Side-chain choices in a minibinder for ADP-ribose pyrophosphatase

The starting design is a 65-residue helical minibinder set against ADP-ribose pyrophosphatase from Actinomycetes. Every structure and binding change here is computed by a predictive model, not measured.

Target sequence: MAACERENSPPVVPCVGAIVHDDARRLLVIRRGQEPSRGLWSVPGGRVEPGETAAQAVEREVLEETGLRVRAGRVVGRVRIDAGAVVYDVADLACELLDPDPVPRAGDDATEAVFADAATLAALACTPRLVETLGGWGVLPD

Starting binder sequence: SVNPQLDTAFSIIDDPKEHVRYMLTLLKETDDPEEKKEIVEDFKKAFQSDPELYERLLKEALAEQ

In silico complex, binder last:
């Protein structure tokens, strides 16, 4: 916009999600420890903090939630969520594992973290529509 | 077909009250009764560990509108 429409534009909250596959093409997932969706499985993610890029944010979130070091790669998908008072601008990024033999460990905000193959992911109680979304992006585990 | 807006909301909105408000917004924007039912079912699943919290937050959110 040439002129800012500040009064009528809700604030935008930038967010990231991580798509992390291991060498066996299992997908990194965490079990949520807090509402909403407490006890359900999803990919790691969260808000971009002031002064961070999306790449920095997703690398930090994976480290905090799973103890794993990753390098952010390409954007797999991007969505905007108009929640009324705010707009969430979410980038889901493919991430490359930096360490050999990665073993995830759940952080403070998650109760569990695992690499899930296709059969494991199908058996987990995931957040609604997660598997459908990952399938549409072509990033489901083997 | 993929609905990434809805799916991402379950992963990103971390305030339970805001989550329920978002559901109400989606229901207002949706005309298809079957899709409305699916939306309600998805949000109830997101609160399956604490259904009383869901009901309280829903009541509060409806009272705001």
């Amino acid at each position: 916009m040439a002129a800012c429409e500040r009064e009528n534009s809700p604030p935008v909250v930038p967010c990231v999600g991580a798509i992390v596959h291991d060498d066996a093409r299992r997908l990194l997932v965490i079990r949520r420890g807090q509402e909403p969706s407490r006890g359900l499985w999803s990919v790691p993610g969260g808000r971009v903090e002031p002064g961070e890029t999306a790449a920095q944010a997703v690398e930090r979130e994976v480290l905090e939630e799973t103890g794993l070091r990753v390098r952010a790669g390409r954007v797999v998908g991007r969505v905007r969520i108009d929640a009324g008072a705010v707009v969430y601008d979410v980038a889901d990024l493919a991430c490359e594992l930096l360490d050999p033999d990665p073993v995830p460990r759940a952080g403070d905000d998650a109760t569990e973290a695992v690499f899930a193959d296709a059969a494991t992911l199908a058996a987990l109680a995931c957040t609604p529509r997660l598997v459908e979304t990952l399938g549409g992006w072509g990033v489901l585990p083997d | 077909s993929v609905n990434p807006q809805l799916d991402t909301a379950f992963s990103i909105i971390d305030d339970p009250k805001e989550h329920v408000r978002y559901m109400l917004t989606l229901l207002k924007e949706t005309d298809d009764p079957e899709e409305k039912k699916e939306i309600v079912e998805d949000f109830k699943k997101a609160f399956q560990s604490d259904p009383e919290l869901y009901e309280r937050l829903l009541k509060e959110a409806l009272a705001e509108q």

The binder's first helix lies across the target's strand residues V79, I81, Y88 and V90 and reaches its T127 to T133 segment. The second helix meets target E35, P36 and Y88, while the third meets the target loops carrying S37, P128 and R129. Each mutant is made from, and compared with, the best binder so far, called the template.

1. E18I and D50R arrive together as E18->I/D50->R. Binder E18, in helix 2, rests against target Y88 and hydrogen-bonds to it, while binder D50, in a loop, sits near the like charge of target E35. This mutant's affinity is estimated to be lower than the template's, and the template stays. Its pose is too uncertain to interpret. Losing the bond to Y88 may matter, but the two mutations cannot be separated.

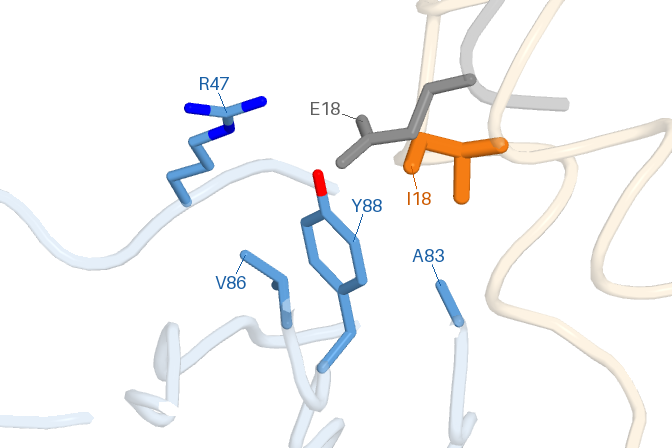
E18->I is shown with the old side chain gray, the new one orange, and target R47, A83, V86 and Y88 blue. Only one of the repeated predictions is pictured each time, with dashes for its possible hydrogen bonds; some don't hold up in repeat predictions, and the text doesn't count them.

2. S11->R replaces a helix 1 serine whose backbone hydrogen-bonds to target R32. The model predicts improved binding, and this mutant becomes the template. The arginine lies against target S42 and V43 and forms a salt bridge with target D92. The likely reason is reach: a long, positive side chain can engage an acid that serine is too short to meet.

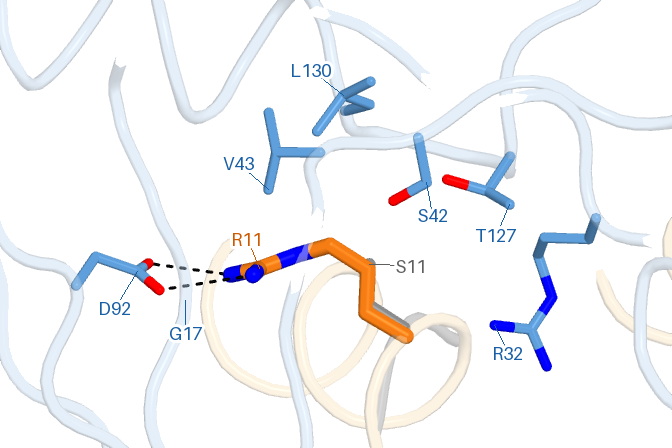
S11->R is shown among target R32, S42, V43 and D92.

3. R11->Y exchanges that arginine, with its salt bridge and packing, for an aromatic residue. It would seem that this leaves predicted affinity about where it was, so R11 stays. The tyrosine keeps contact with target S42 and V43, adds target L130, and hydrogen-bonds to D92. A positive charge therefore appears optional if the side chain fills this space and offers D92 a polar partner.

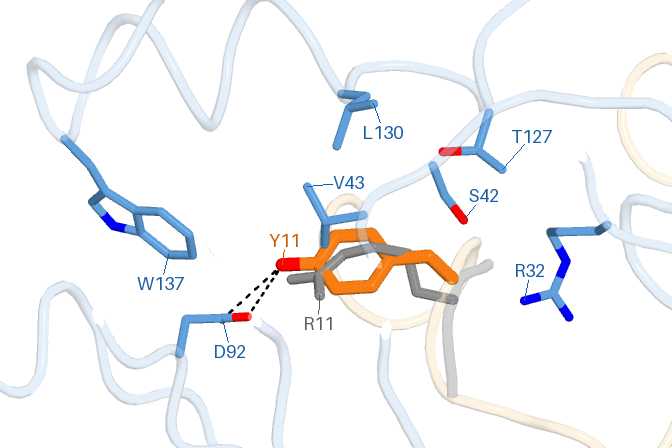
R11->Y is shown with target S42, V43, D92 and L130.

4. N3->Y/A46->V alters two helices. Binder N3, in helix 1, only grazes target R129 and T133, and binder A46, in helix 3, shares a backbone hydrogen bond with target S37. The bottom line is that predicted binding is essentially unaffected, and neither mutation is kept. Y3 finds no stable partner, while V46 preserves the backbone bond and adds contact with target P128. Either both mutations matter little or their effects cancel.

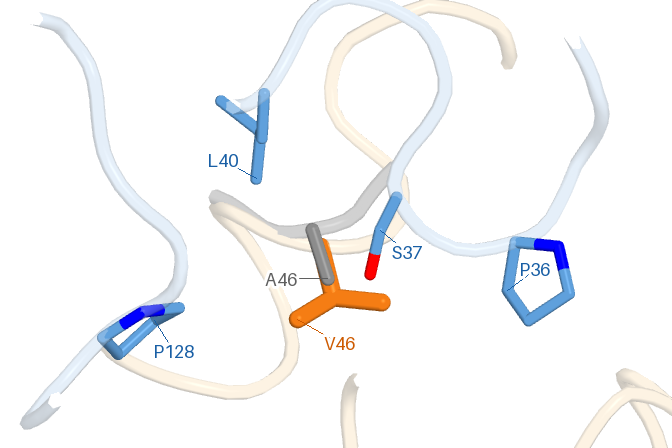
A46->V is shown beside target P36, S37, L40 and P128.

5. N3->L changes the same lightly engaged asparagine on its own. As a result, computed affinity increases, and L3 joins the template. The leucine settles against target R129, and nearby binder Q5 shifts from target V79 and R80 to I81. Arginine has a hydrocarbon stem beneath its charged tip, and leucine plausibly suits that surface better than the polar asparagine, or the tyrosine that found no lasting contact.

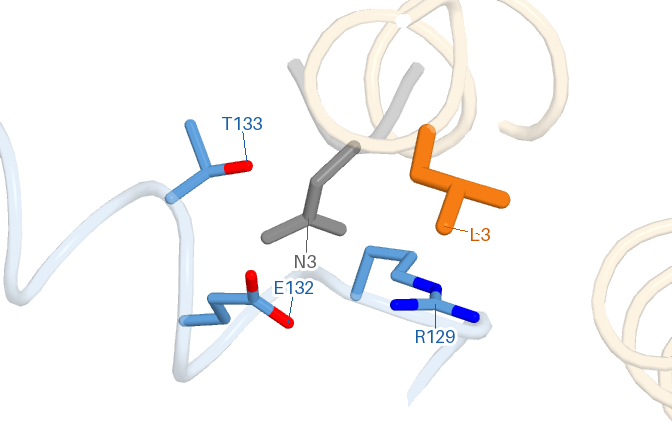
N3->L is shown near target R129, E132 and T133.

6. R11->Q puts a shorter, neutral side chain in place of the arginine that touches target S42, V43 and D92. The predicted outcome is a large loss of binding, and R11 is retained. Glutamine still meets S42 but engages neither V43 nor D92. The variants at this position suggest a common explanation: arginine and tyrosine reach those two residues, whereas the less favored serine and glutamine do not.

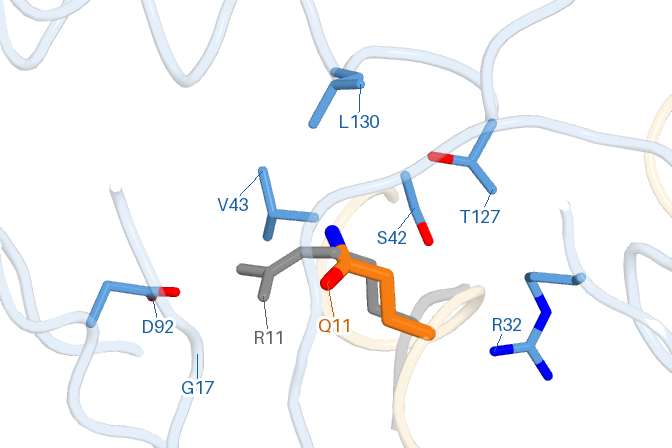
R11->Q is shown among target R32, S42, V43 and D92.

7. E18->Y replaces the helix 2 glutamate that leans on target Y88 and hydrogen-bonds to it. Affinity is estimated to fall below that of the template, which keeps E18. The tyrosine lies against target A85 and V86 instead of Y88. Those nonpolar contacts apparently do not repay the lost interaction, a reading consistent with the earlier double mutant that also removed E18.

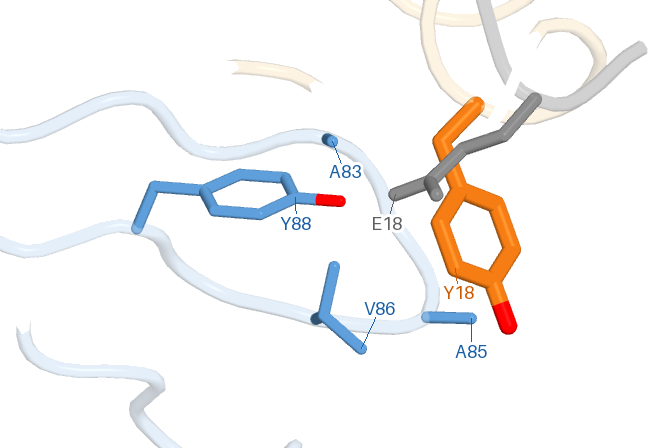
E18->Y is shown with target A83, A85, V86 and Y88.

8. I12->W enlarges a helix 1 residue nestled against target C15, Y88 and V90. The model points to impaired binding, so I12 stays. Tryptophan keeps C15 and V90 and extends to target V16, G17, G45 and G46, but it gives up Y88, and binder A9 loses target I81. The bulky ring may disturb the seating of the helix. Touching more of the target need not mean fitting it better.

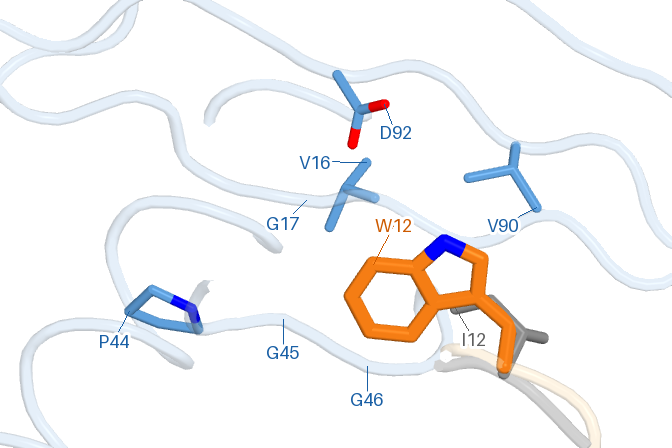
I12->W is shown among target V16, G17, G45, G46 and V90.

9. P16->V changes a helix 2 proline that rests on target E35 and P36. This seems to leave modelled affinity much as it was, and the template keeps P16. Valine touches the same two residues, which suggests that a compact nonpolar side chain is enough and that the proline ring is not essential.

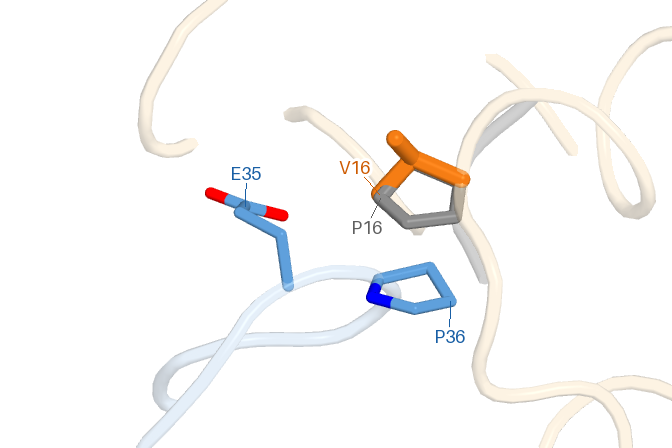
P16->V is shown beside target E35 and P36.

10. P4->G/S49->G removes two side chains. Binder P4, in helix 1, brushes target T133, and binder S49, in a loop, hydrogen-bonds to target E35. The net prediction is poorer binding, and both mutations are dropped. G4 remains at the fringe of T133, while G49 trades the E35 bond for a backbone hydrogen bond to target R38. The lost bond or the flexibility of glycine could be responsible, and neither mutation can be singled out.

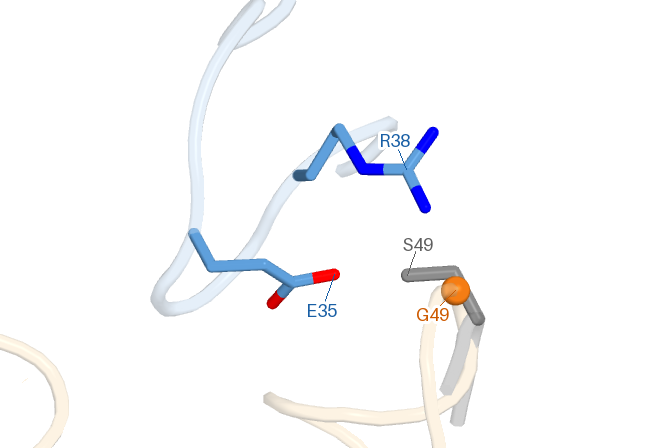
S49->G is shown with target E35 and R38.

11. H19->L replaces a helix 2 histidine lying against target P36. Predicted affinity increases as a result, and L19 is carried forward. Leucine touches the same proline, so the contacts alone do not explain the gain. One possibility is that a fully nonpolar side chain with a strong helical preference sits better beside the proline ring.

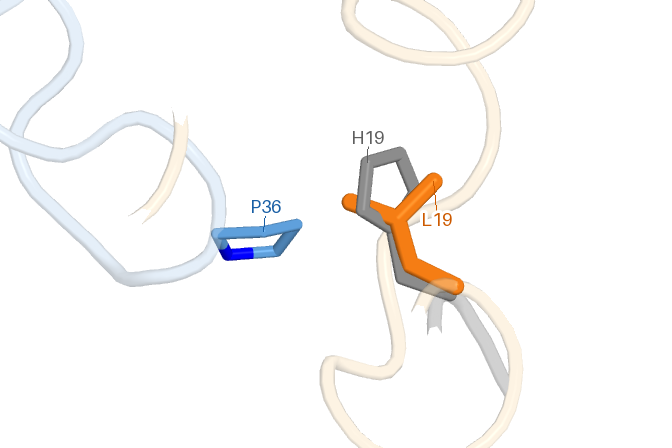
H19->L is shown next to target P36.

12. I13->W enlarges the loop residue just after helix 1, which contacts target Y88. The computed outcome is a loss of binding, and I13 remains. Tryptophan touches target I81 and Y88 and hydrogen-bonds to the latter. Its neighbors shift, however: despite some new contacts, binder A9, I12 and E18 lose their packing against target I81, C15 and Y88, respectively. The ring probably crowds a patch that is already well filled.

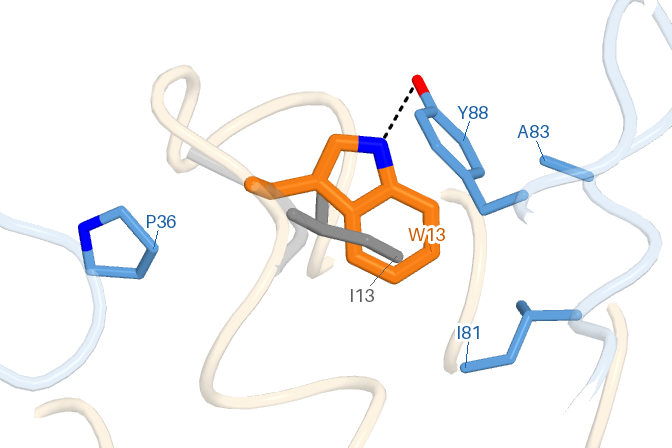
I13->W is shown among target P36, I81, A83 and Y88.

13. F10->W swaps the helix 1 phenylalanine on target T127 and P128 for a larger aromatic. The mutant's affinity is estimated to be lower than the template's, so F10 stays. Tryptophan has the same partners, and binder D7 gains a hydrogen bond to T127. These contacts do not account for the loss, though the larger ring may fit less comfortably.

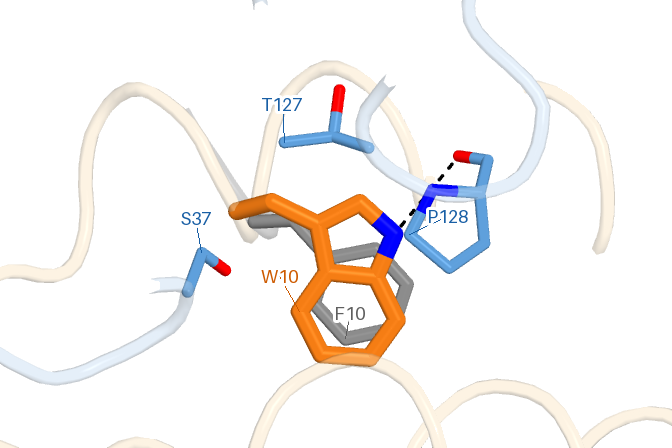
F10->W is shown with target S37, T127 and P128.

14. K45->E reverses the charge of a helix 3 lysine that touches target P128 and hydrogen-bonds to the backbone of target C126. The model indicates essentially unaltered binding, and the template keeps K45. Glutamate holds the P128 contact but loses the hydrogen bond, so neither that bond nor the positive charge appears to contribute much.

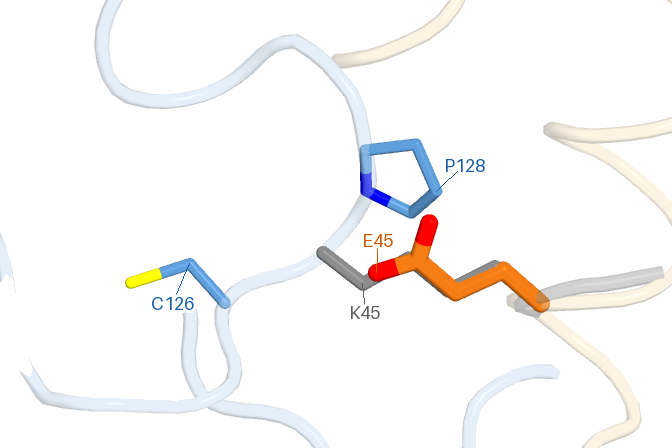
K45->E is shown beside target C126 and P128.

15. P4->L/D7->Y changes two residues one turn apart in helix 1. In the template, P4 makes a backbone hydrogen bond to target T133, and D7 lies against target R129, L130 and T133. The pair would seem to leave predicted affinity higher, and both mutations enter the template. L4 meets target V79, T133 and W137. Y7 keeps the aspartate's partners, adds W137 and hydrogen-bonds to target D92, while binder R11 loses contact with target S42 and V43. Covering a hydrophobic patch and giving D92 another partner are both plausible benefits, but neither mutation is tested alone.

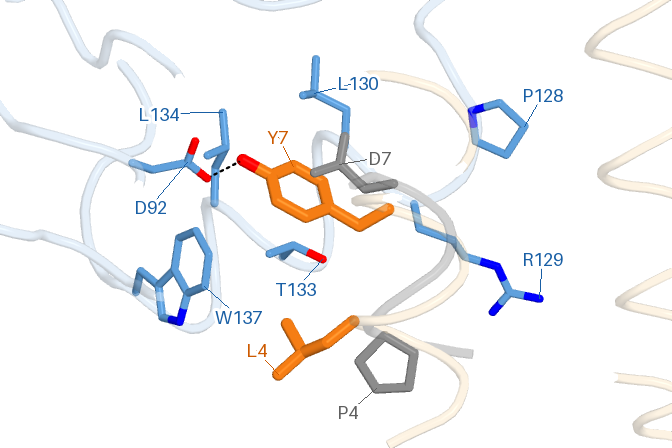
P4->L/D7->Y is shown among target D92, R129, L130, T133 and W137.

16. E38->T shortens a helix 3 glutamate that forms a salt bridge with target R129 in the starting design but only skims it in the template. On balance, predicted binding is unaffected, and E38 stays. Threonine is just as marginal to R129, suggesting that this position now contributes little to the interface.

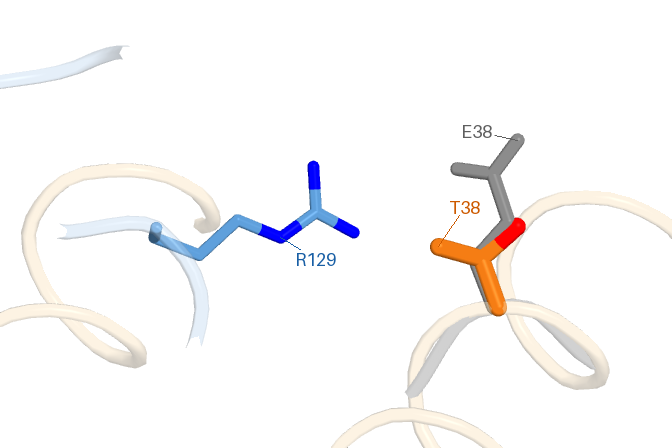
E38->T is shown near target R129.

The best design overall is mutant 15, which carries N3->L/P4->L/D7->Y/S11->R/H19->L. It is predicted to bind far better than the starting design, and its interface is modelled with confidence.

Final binder sequence: SVLLQLYTAFRIIDDPKELVRYMLTLLKETDDPEEKKEIVEDFKKAFQSDPELYERLLKEALAEQ

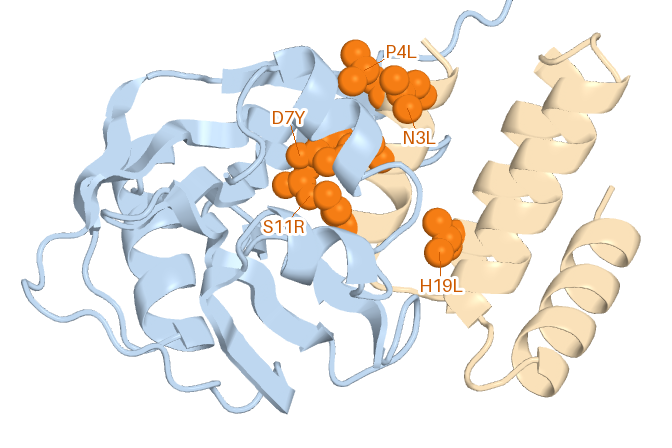
The final complex is shown with the target pale blue, the binder pale orange, and the side chains that differ from the start as orange spheres.

The predictions favor a binder whose first helix carries much of the interface. Binder position 11 needs a side chain able to reach and bond with target D92, either arginine or tyrosine. Leucine is favored at position 3 against target R129, as is the pairing of L4 and Y7 over target T133 and W137. In helix 2, the preferences are a glutamate at position 18 to hydrogen-bond with target Y88 and a leucine at position 19 against target P36. Binder positions 16, 38 and 45 tolerate the substitutions tried.

The predictions argue against serine or glutamine at binder position 11, and against glycines at 4 and 49 together. They also disfavor tryptophan at 10, 12 and 13, where the more modest phenylalanine and two isoleucines appear to fit the target's nonpolar surfaces better.